# Substitutions in a minibinder against a HIT family hydrolase

Target, a HIT family hydrolase from Bacillaceae: MYQENCPYCNVNADEEQEIVLENETCYFIQKESEQQVLQGSGLIIPKLHKRDVFELSEQEWKDSRDLLLGAKKILDQKFAPDGYSVGWNTGRAGGQSIFHAHLHVIPRFKDEPLTGKGIRYWIKQKENKRK

Starting binder, 63 residues: RRARILEAFREQGELFSPEAARSEDGRVYSRLLAEYPRERDPRERRRLERELRRLAARLLVAR

Predicted complex (target, then binder):
Amino acid sequence: MYQENCPYCNVNADEEQEIVLENETCYFIQKESEQQVLQGSGLIIPKLHKRDVFELSEQEWKDSRDLLLGAKKILDQKFAPDGYSVGWNTGRAGGQSIFHAHLHVIPRFKDEPLTGKGIRYWIKQKENKRK
Amino acid sequence: RRARILEAFREQGELFSPEAARSEDGRVYSRLLAEYPRERDPRERRRLERELRRLAARLLVAR
């Protein structure tokens, strides 16, 4: 599947995006503009247009897992992070803004002002209680 | 940009286990890495980059 206006269907059309690793069905990419705050962060994406993680084939799941492990080896060597935040968002309510499945891979460091704050930090605030 | 890509492939190669480096995939990676800086055709350079990335993805997670 392919969608012309999707930045992840044609990864090479955006000069800021760099393919770091790939296997049969997936890429691990990084975008230069993301590196200023989230050093080393990148995305693992299926090559085919899949809306979200729940549309991945079994092979795409396996390939995503393999690239995650490869990405970790590369990122550990380059940046020596103290941990990682790893996750998929699905649907607008879940924080997804581009509807081509993408797994966030975000190195985390002890010297970040928000160190120790994971994916639940903001969404568990009392103000986020459903009405 | 090409110098960064070449350096990235070299750094990735240093992360392969000894067993992965001696495998058929590891030997192909080493050969393609030696060819990459000498390839003048942009189309062939992109082909080599794709193959190097595919090999690295397997070799980084191999035992």
């Amino acid at each position: 599947m392919y969608q012309e206006n999707c930045p992840y269907c044609n990864v090479n059309a955006d000069e800021e995006q760099e393919i770091v690793l790939e296997n049969e069905t997936c890429y691990f990419i990084q975008k230069e503009s993301e590196q200023q705050v989230l050093q080393g962060s990148g995305l693992i994406i299926p090559k085919l247009h899949k809306r979200d993680v729940f549309e991945l084939s079994e092979q795409e799941w396996k390939d995503s897992r393999d690239l995650l492990l490869g990405a970790k080896k590369i990122l550990d060597q380059k940046f020596a992070p103290d941990g990682y935040s790893v996750g998929w968002n699905t649907g607008r309510a879940g924080g997804q803004s581009i509807f081509h499945a993408h797994l966030h891979v975000i190195p985390r460091f002890k010297d970040e002002p928000l160190t120790g704050k994971g994916i639940r930090y903001w969404i568990k605030q009392k103000e986020n209680k459903r009405k | 940009r090409r110098a960064r890509i070449l350096e990235a492939f070299r750094e990735q190669g240093e992360l392969f286990s000894p067993e992965a480096a001696r495998s058929e995939d590891g030997r192909v990676y080493s050969r393609l890495l030696a060819e990459y800086p000498r390839e003048r055709d942009p189309r062939e350079r992109r082909r080599l980059e794709r193959e190097l990335r595919r090999l690295a993805a397997r070799l980084l997670v191999a035992r």

The site on the target comprised a strand segment (E18, I19, V20, L21, E22), helical residues (E32, D66, L67, L69, G70, K73, I74, Q77) and loop residues (E15, N23, K47). The binder faced it with helices 1 and 4.

None of these binders was made or assayed; all structures and outcomes were computed. Each variant was built on and compared with the template, meaning the best design so far. Substitutions always refer to the binder.

## 1. R1S

Binder R1, in the N-terminal loop, had no lasting contact with the target. Replacing it with serine was predicted to be harmless. S1 made no lasting contact either, which probably explained the indifference. The starting design remained the template.

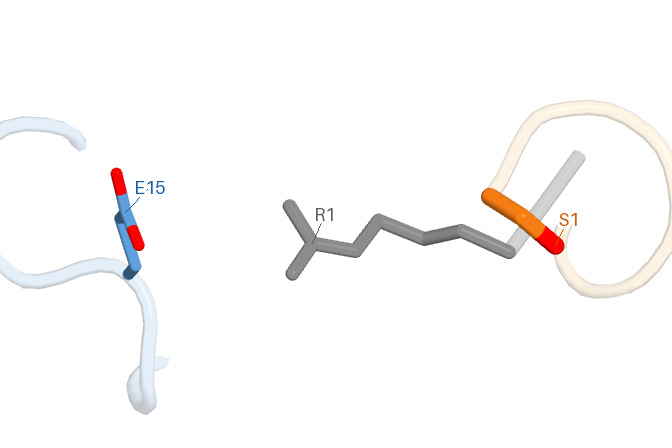
R1S and target E15, with the old side chain in gray, the new one in orange and the target residue in blue. Each close-up shows one of several predicted models, with close polar atoms joined by dashes; only those that persist from model to model count as bonds in the text.

## 2. R53M/V61T

On binder helix 4, R53 lay along target I19, V20, L21 and E22 and formed a salt bridge with E22, while V61 touched target L69. The pair was predicted to diminish binding sharply, and the variant could not be placed reliably on the target. Methionine removed a charge and threonine made a nonpolar contact more polar; either could have been responsible.

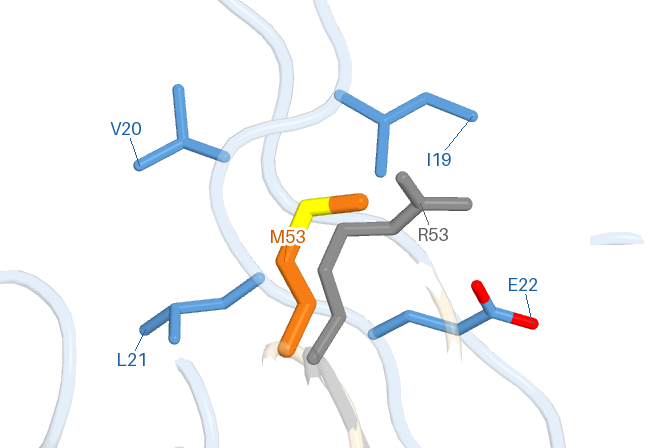
R53M with target I19, V20, L21 and E22.

## 3. L60E

Binder L60, on helix 4, sat among target L21, G70, K73 and I74, with a backbone hydrogen bond to K73. Predicted affinity was far lower with glutamate. No dependable bound arrangement emerged, plausibly because burying a carboxylate in this largely nonpolar patch was too costly.

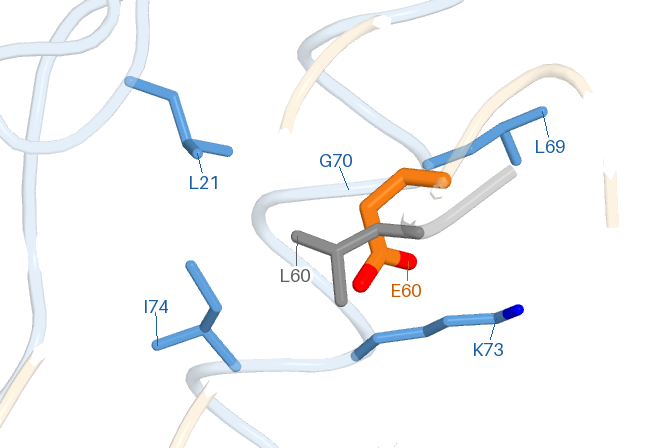
L60E laid onto the template's pose, with target L21, L69, G70, K73 and I74.

## 4. Q12A/A62E

Binder Q12, on helix 1, rested against target I74, while A62, in the binder's C-terminal loop, had no regular partner. Together the substitutions were expected neither to help nor to hurt. Neither new residue held a target contact, suggesting that the glutamine's contribution was dispensable. The template was unchanged.

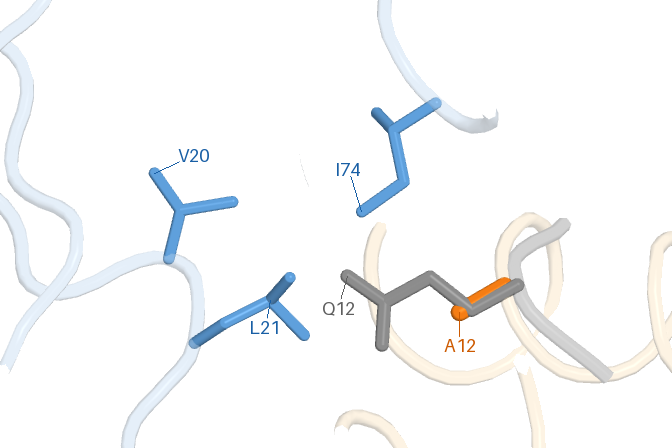
Q12A with target V20, L21 and I74.

## 5. R53E/A56Y

Binder R53 covered the target strand and paired with its E22; A56, a turn further along helix 4, only grazed target L21. This variant was predicted to be very harmful to binding, and its position on the target was uncertain. Glutamate may have been repelled by target E22, or tyrosine may have crowded the interface, but their effects were not separated.

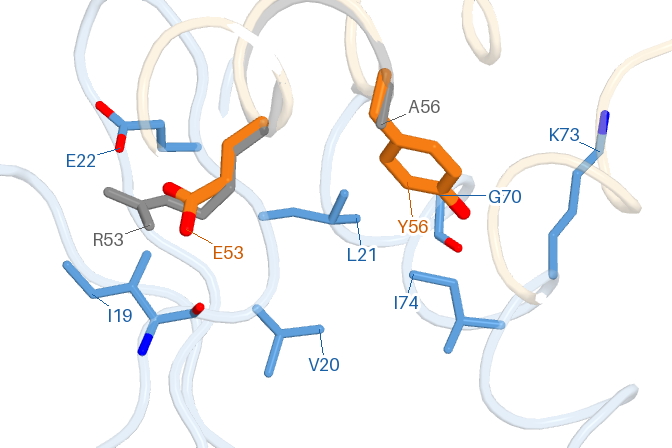
R53E/A56Y laid onto the template's pose, with target I19 to E22, G70, K73 and I74.

## 6. I5L/V61I

Binder I5, on helix 1, brushed target E18, and binder V61 leaned on target L69. The two substitutions were predicted to boost binding greatly, and the variant became the template. L5 still only brushed E18, whereas I61 reached target D66 as well as L69. Isoleucine's extra carbon may have improved the fit against the target helix, although a contribution from L5 could not be excluded.

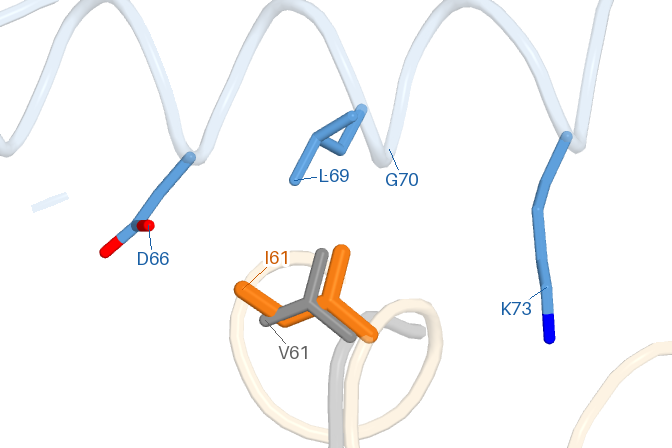
V61I with target D66, L69, G70 and K73.

## 7. R53K

In the new template, binder R53 contacted target I19, V20 and L21 and kept its salt bridge to E22. Lysine was expected to reduce affinity. K53 touched I19 and V20 and hydrogen-bonded to the I19 backbone, but lost L21 and the salt bridge. Positive charge alone seemed insufficient: arginine's longer reach and broad guanidinium group probably let it cover the strand and meet E22 at once.

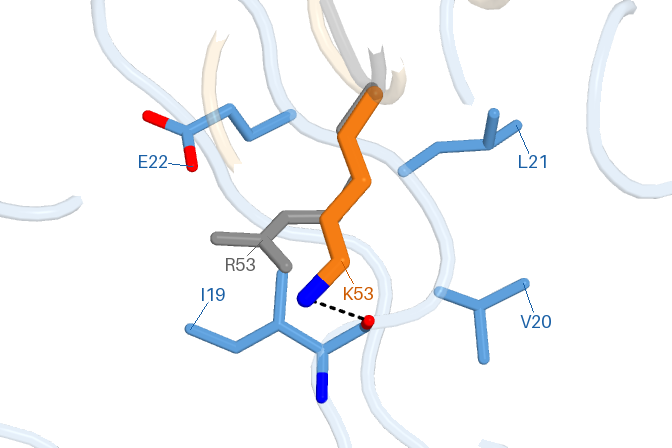
R53K with target I19, V20, L21 and E22.

## 8. Q12S/L15Y

On binder helix 1, Q12 touched target I74, and L15 touched both I74 and Q77. Predicted affinity fell steeply for this pair. S12 kept only a marginal contact with I74, while Y15 had the same partners as leucine, so the contacts did not explain so large a loss. The earlier tolerance of alanine at position 12 cast suspicion on the bulky tyrosine, without isolating it.

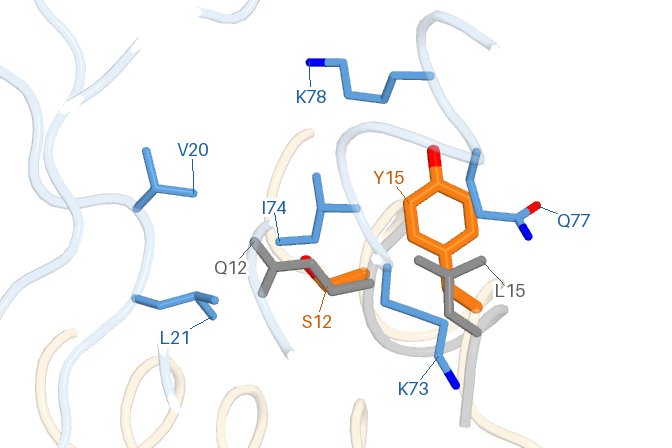
Q12S/L15Y with target V20, L21, K73, I74, Q77 and K78.

## 9. L5R

Binder L5 made only glancing contact with target E18. Arginine here was predicted to be helpful and was carried into the template. R5 lay against E18 and formed a salt bridge with it, while binder R4 lost its own bridge to that residue. The gain suggested that position 5 was better placed to engage this glutamate, combining close contact with charge pairing.

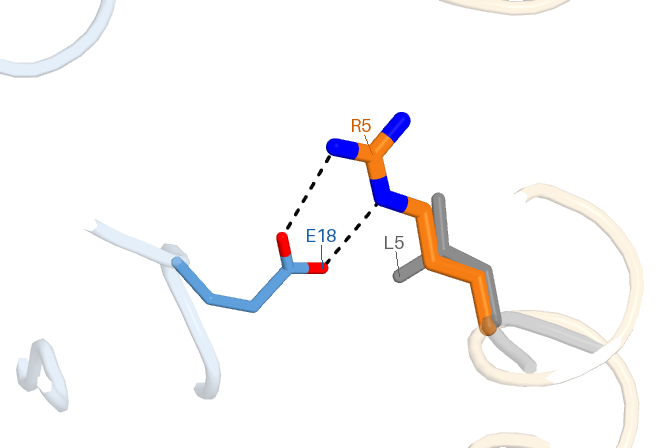
L5R with target E18.

## 10. R5Y/I61L

Binder R5 was paired with target E18, and binder I61 met target D66 and L69. The combination was expected to hurt binding. Y5 stayed against E18 without a salt bridge, and L61 kept both partners. Elsewhere, binder R4 regained its bridge to E18, binder Q12 hydrogen-bonded to the backbone of target V20, and binder R50 contacted target E22. These additions apparently did not offset the lost charge at 5, the altered branching at 61, or both.

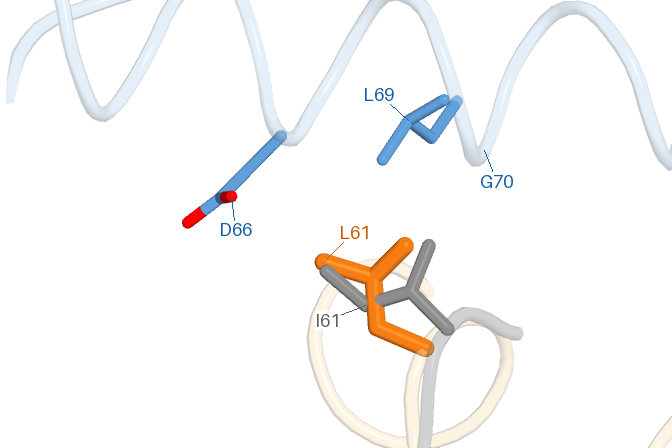
I61L with target D66, L69 and G70.

## 11. Q12H/R50M

Binder Q12 lay against target I74, and R50, on binder helix 4, skimmed target E22. Predicted affinity was higher, and this variant became the template. H12 and M50 kept the contacts of their predecessors, leaving no clear explanation. The histidine ring may have fitted I74 better, or methionine may have eased repulsion within an arginine-rich helix.

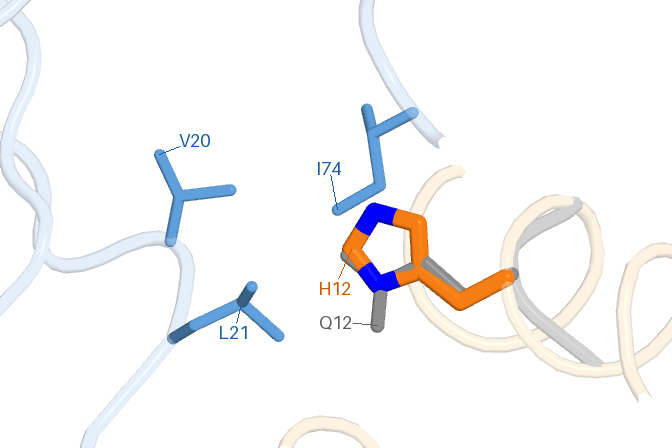
Q12H with target V20, L21 and I74.

## 12. L60F

Binder L60 still occupied the patch formed by target L21, G70, K73 and I74. Phenylalanine was predicted to diminish binding severely, and no trustworthy complex was obtained. Being nonpolar was evidently not enough here; the rigid ring was probably too large for the space.

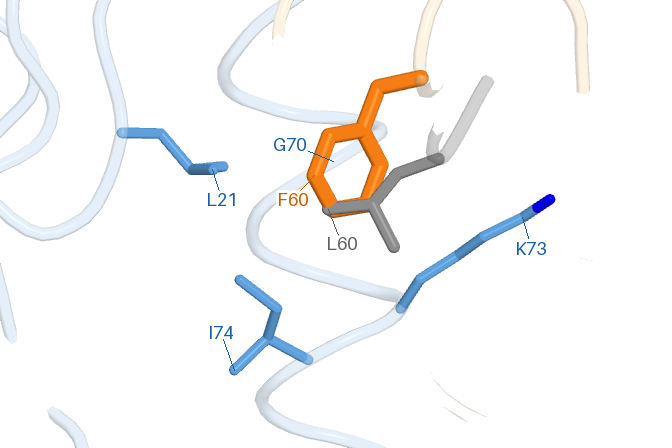
L60F laid onto the template's pose, with target L21, G70, K73 and I74.

## 13. R54M

Binder R54, on helix 4, formed a salt bridge with target E22 but also sat near the like charge of target K47. With methionine, predicted affinity was essentially unchanged. M54 touched target E22 and N23. The added contact and relief from repulsion may have balanced the lost salt bridge. The template kept R54.

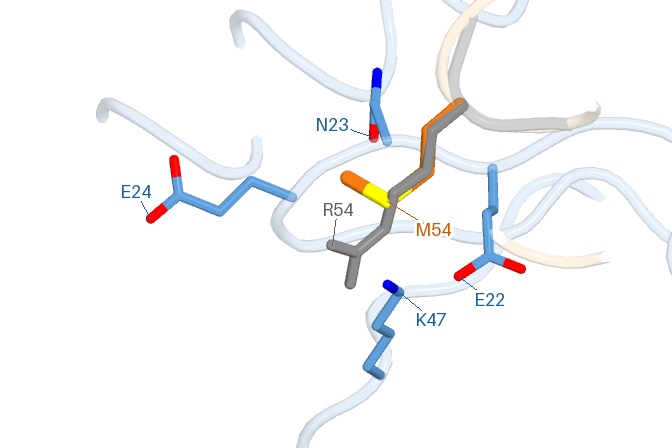
R54M with target E22, N23, E24 and K47.

## 14. A56E/L60M

Binder A56 lightly touched target L21, while binder L60 nestled among L21, G70, K73 and I74. The pair was expected to reduce affinity greatly, and the binding mode was left unresolved. Glutamate would have brought a negative charge near target L21 and E22, and flexible methionine may have filled leucine's place poorly. Neither was examined alone.

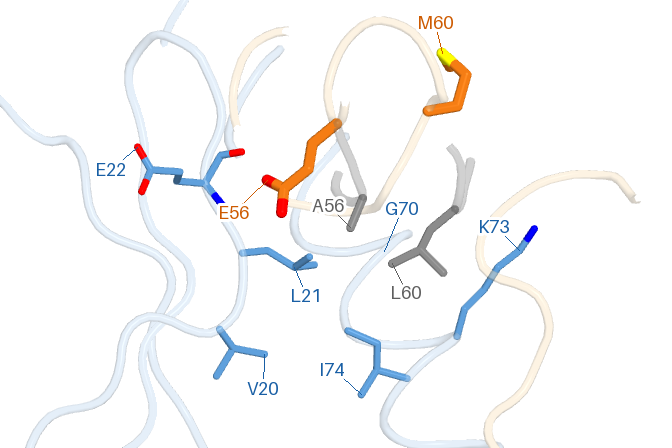
A56E/L60M laid onto the template's pose, with target V20, L21, E22, G70, K73 and I74.

## 15. A57F/I61V

On binder helix 4, A57 had faint contacts with target L21, E22 and L67, and I61 rested on target D66 and L69. Predicted affinity was much lower. F57 engaged target N23, D66 and L67, but V61 only grazed D66, L69 and G70, and binder L60 lost its contacts with target L21 and G70. The ring may have wedged the helix away from the target, and the return to valine may have added to the loss.

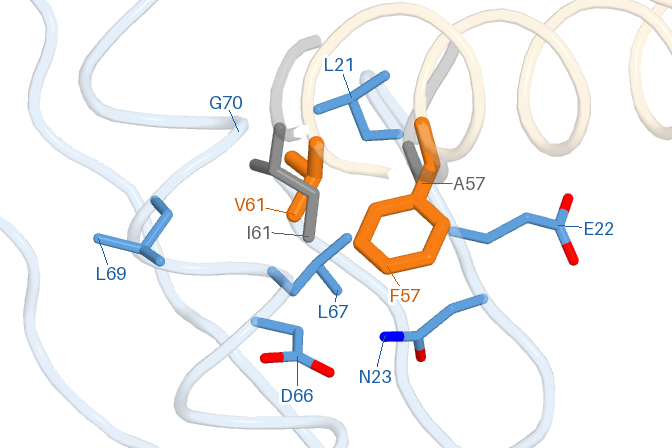
A57F/I61V with target L21, E22, N23, D66, L67, L69 and G70.

## 16. L60K

In the template, binder L60 contacted target L21, G70, K73 and I74. Lysine was predicted to be highly harmful, and the variant found no convincing placement. Like glutamate, it would have put a charge into a mostly nonpolar patch, this time also beside the positive target K73.

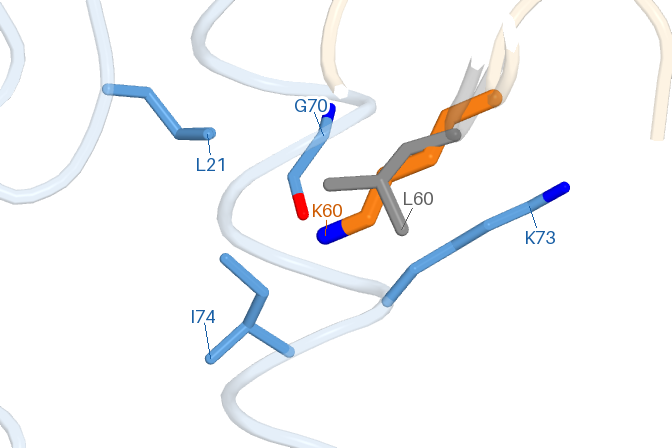
L60K laid onto the template's pose, with target L21, G70, K73 and I74.

## The final design

The best design was variant 11, which carried I5R/Q12H/R50M/V61I relative to the start. Its predicted affinity was far higher than the starting binder's, and its interface was modelled with confidence. In that model, binder L15 also touched target K73, and binder R1 formed a salt bridge with target E15.

Final sequence: RRARRLEAFREHGELFSPEAARSEDGRVYSRLLAEYPRERDPRERRRLEMELRRLAARLLIAR

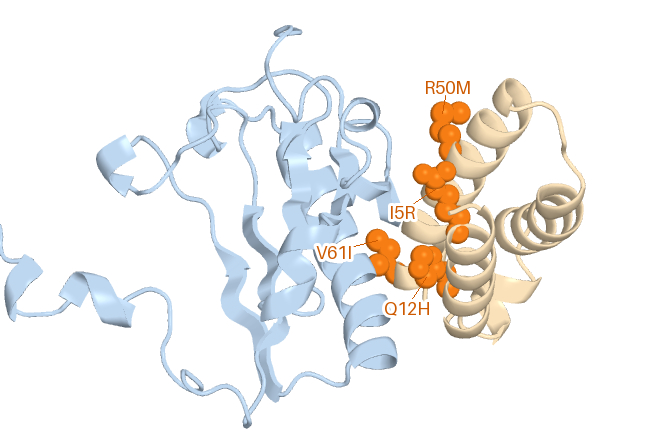
The whole final complex, with the target in pale blue, the binder in pale orange and side chains that differ from the start as orange spheres.

## What this target wants from a binder

The predictions favored an interface anchored by two residues on binder helix 4. One was leucine at 60, seated among target L21, G70, K73 and I74, where charged and aromatic replacements fared very poorly. The other was arginine at 53, spanning the target strand to E22, which even lysine did not match.

Around these anchors, the predictions favored arginine at binder position 5 for target E18. They also favored isoleucine at 61 against target D66 and L69, leucine at 15 against target I74 and Q77, and histidine at 12 together with methionine at 50, although these preferences came only from paired substitutions. Binder positions 1, 54 and 62 tolerated the changes tried.

The changes to avoid were charge or extra bulk at binder position 60 and loss of arginine at 53. Small side chains also appeared safest at 56 and 57, since every variant that enlarged one of these alanines, always alongside another substitution, was predicted to bind far more weakly.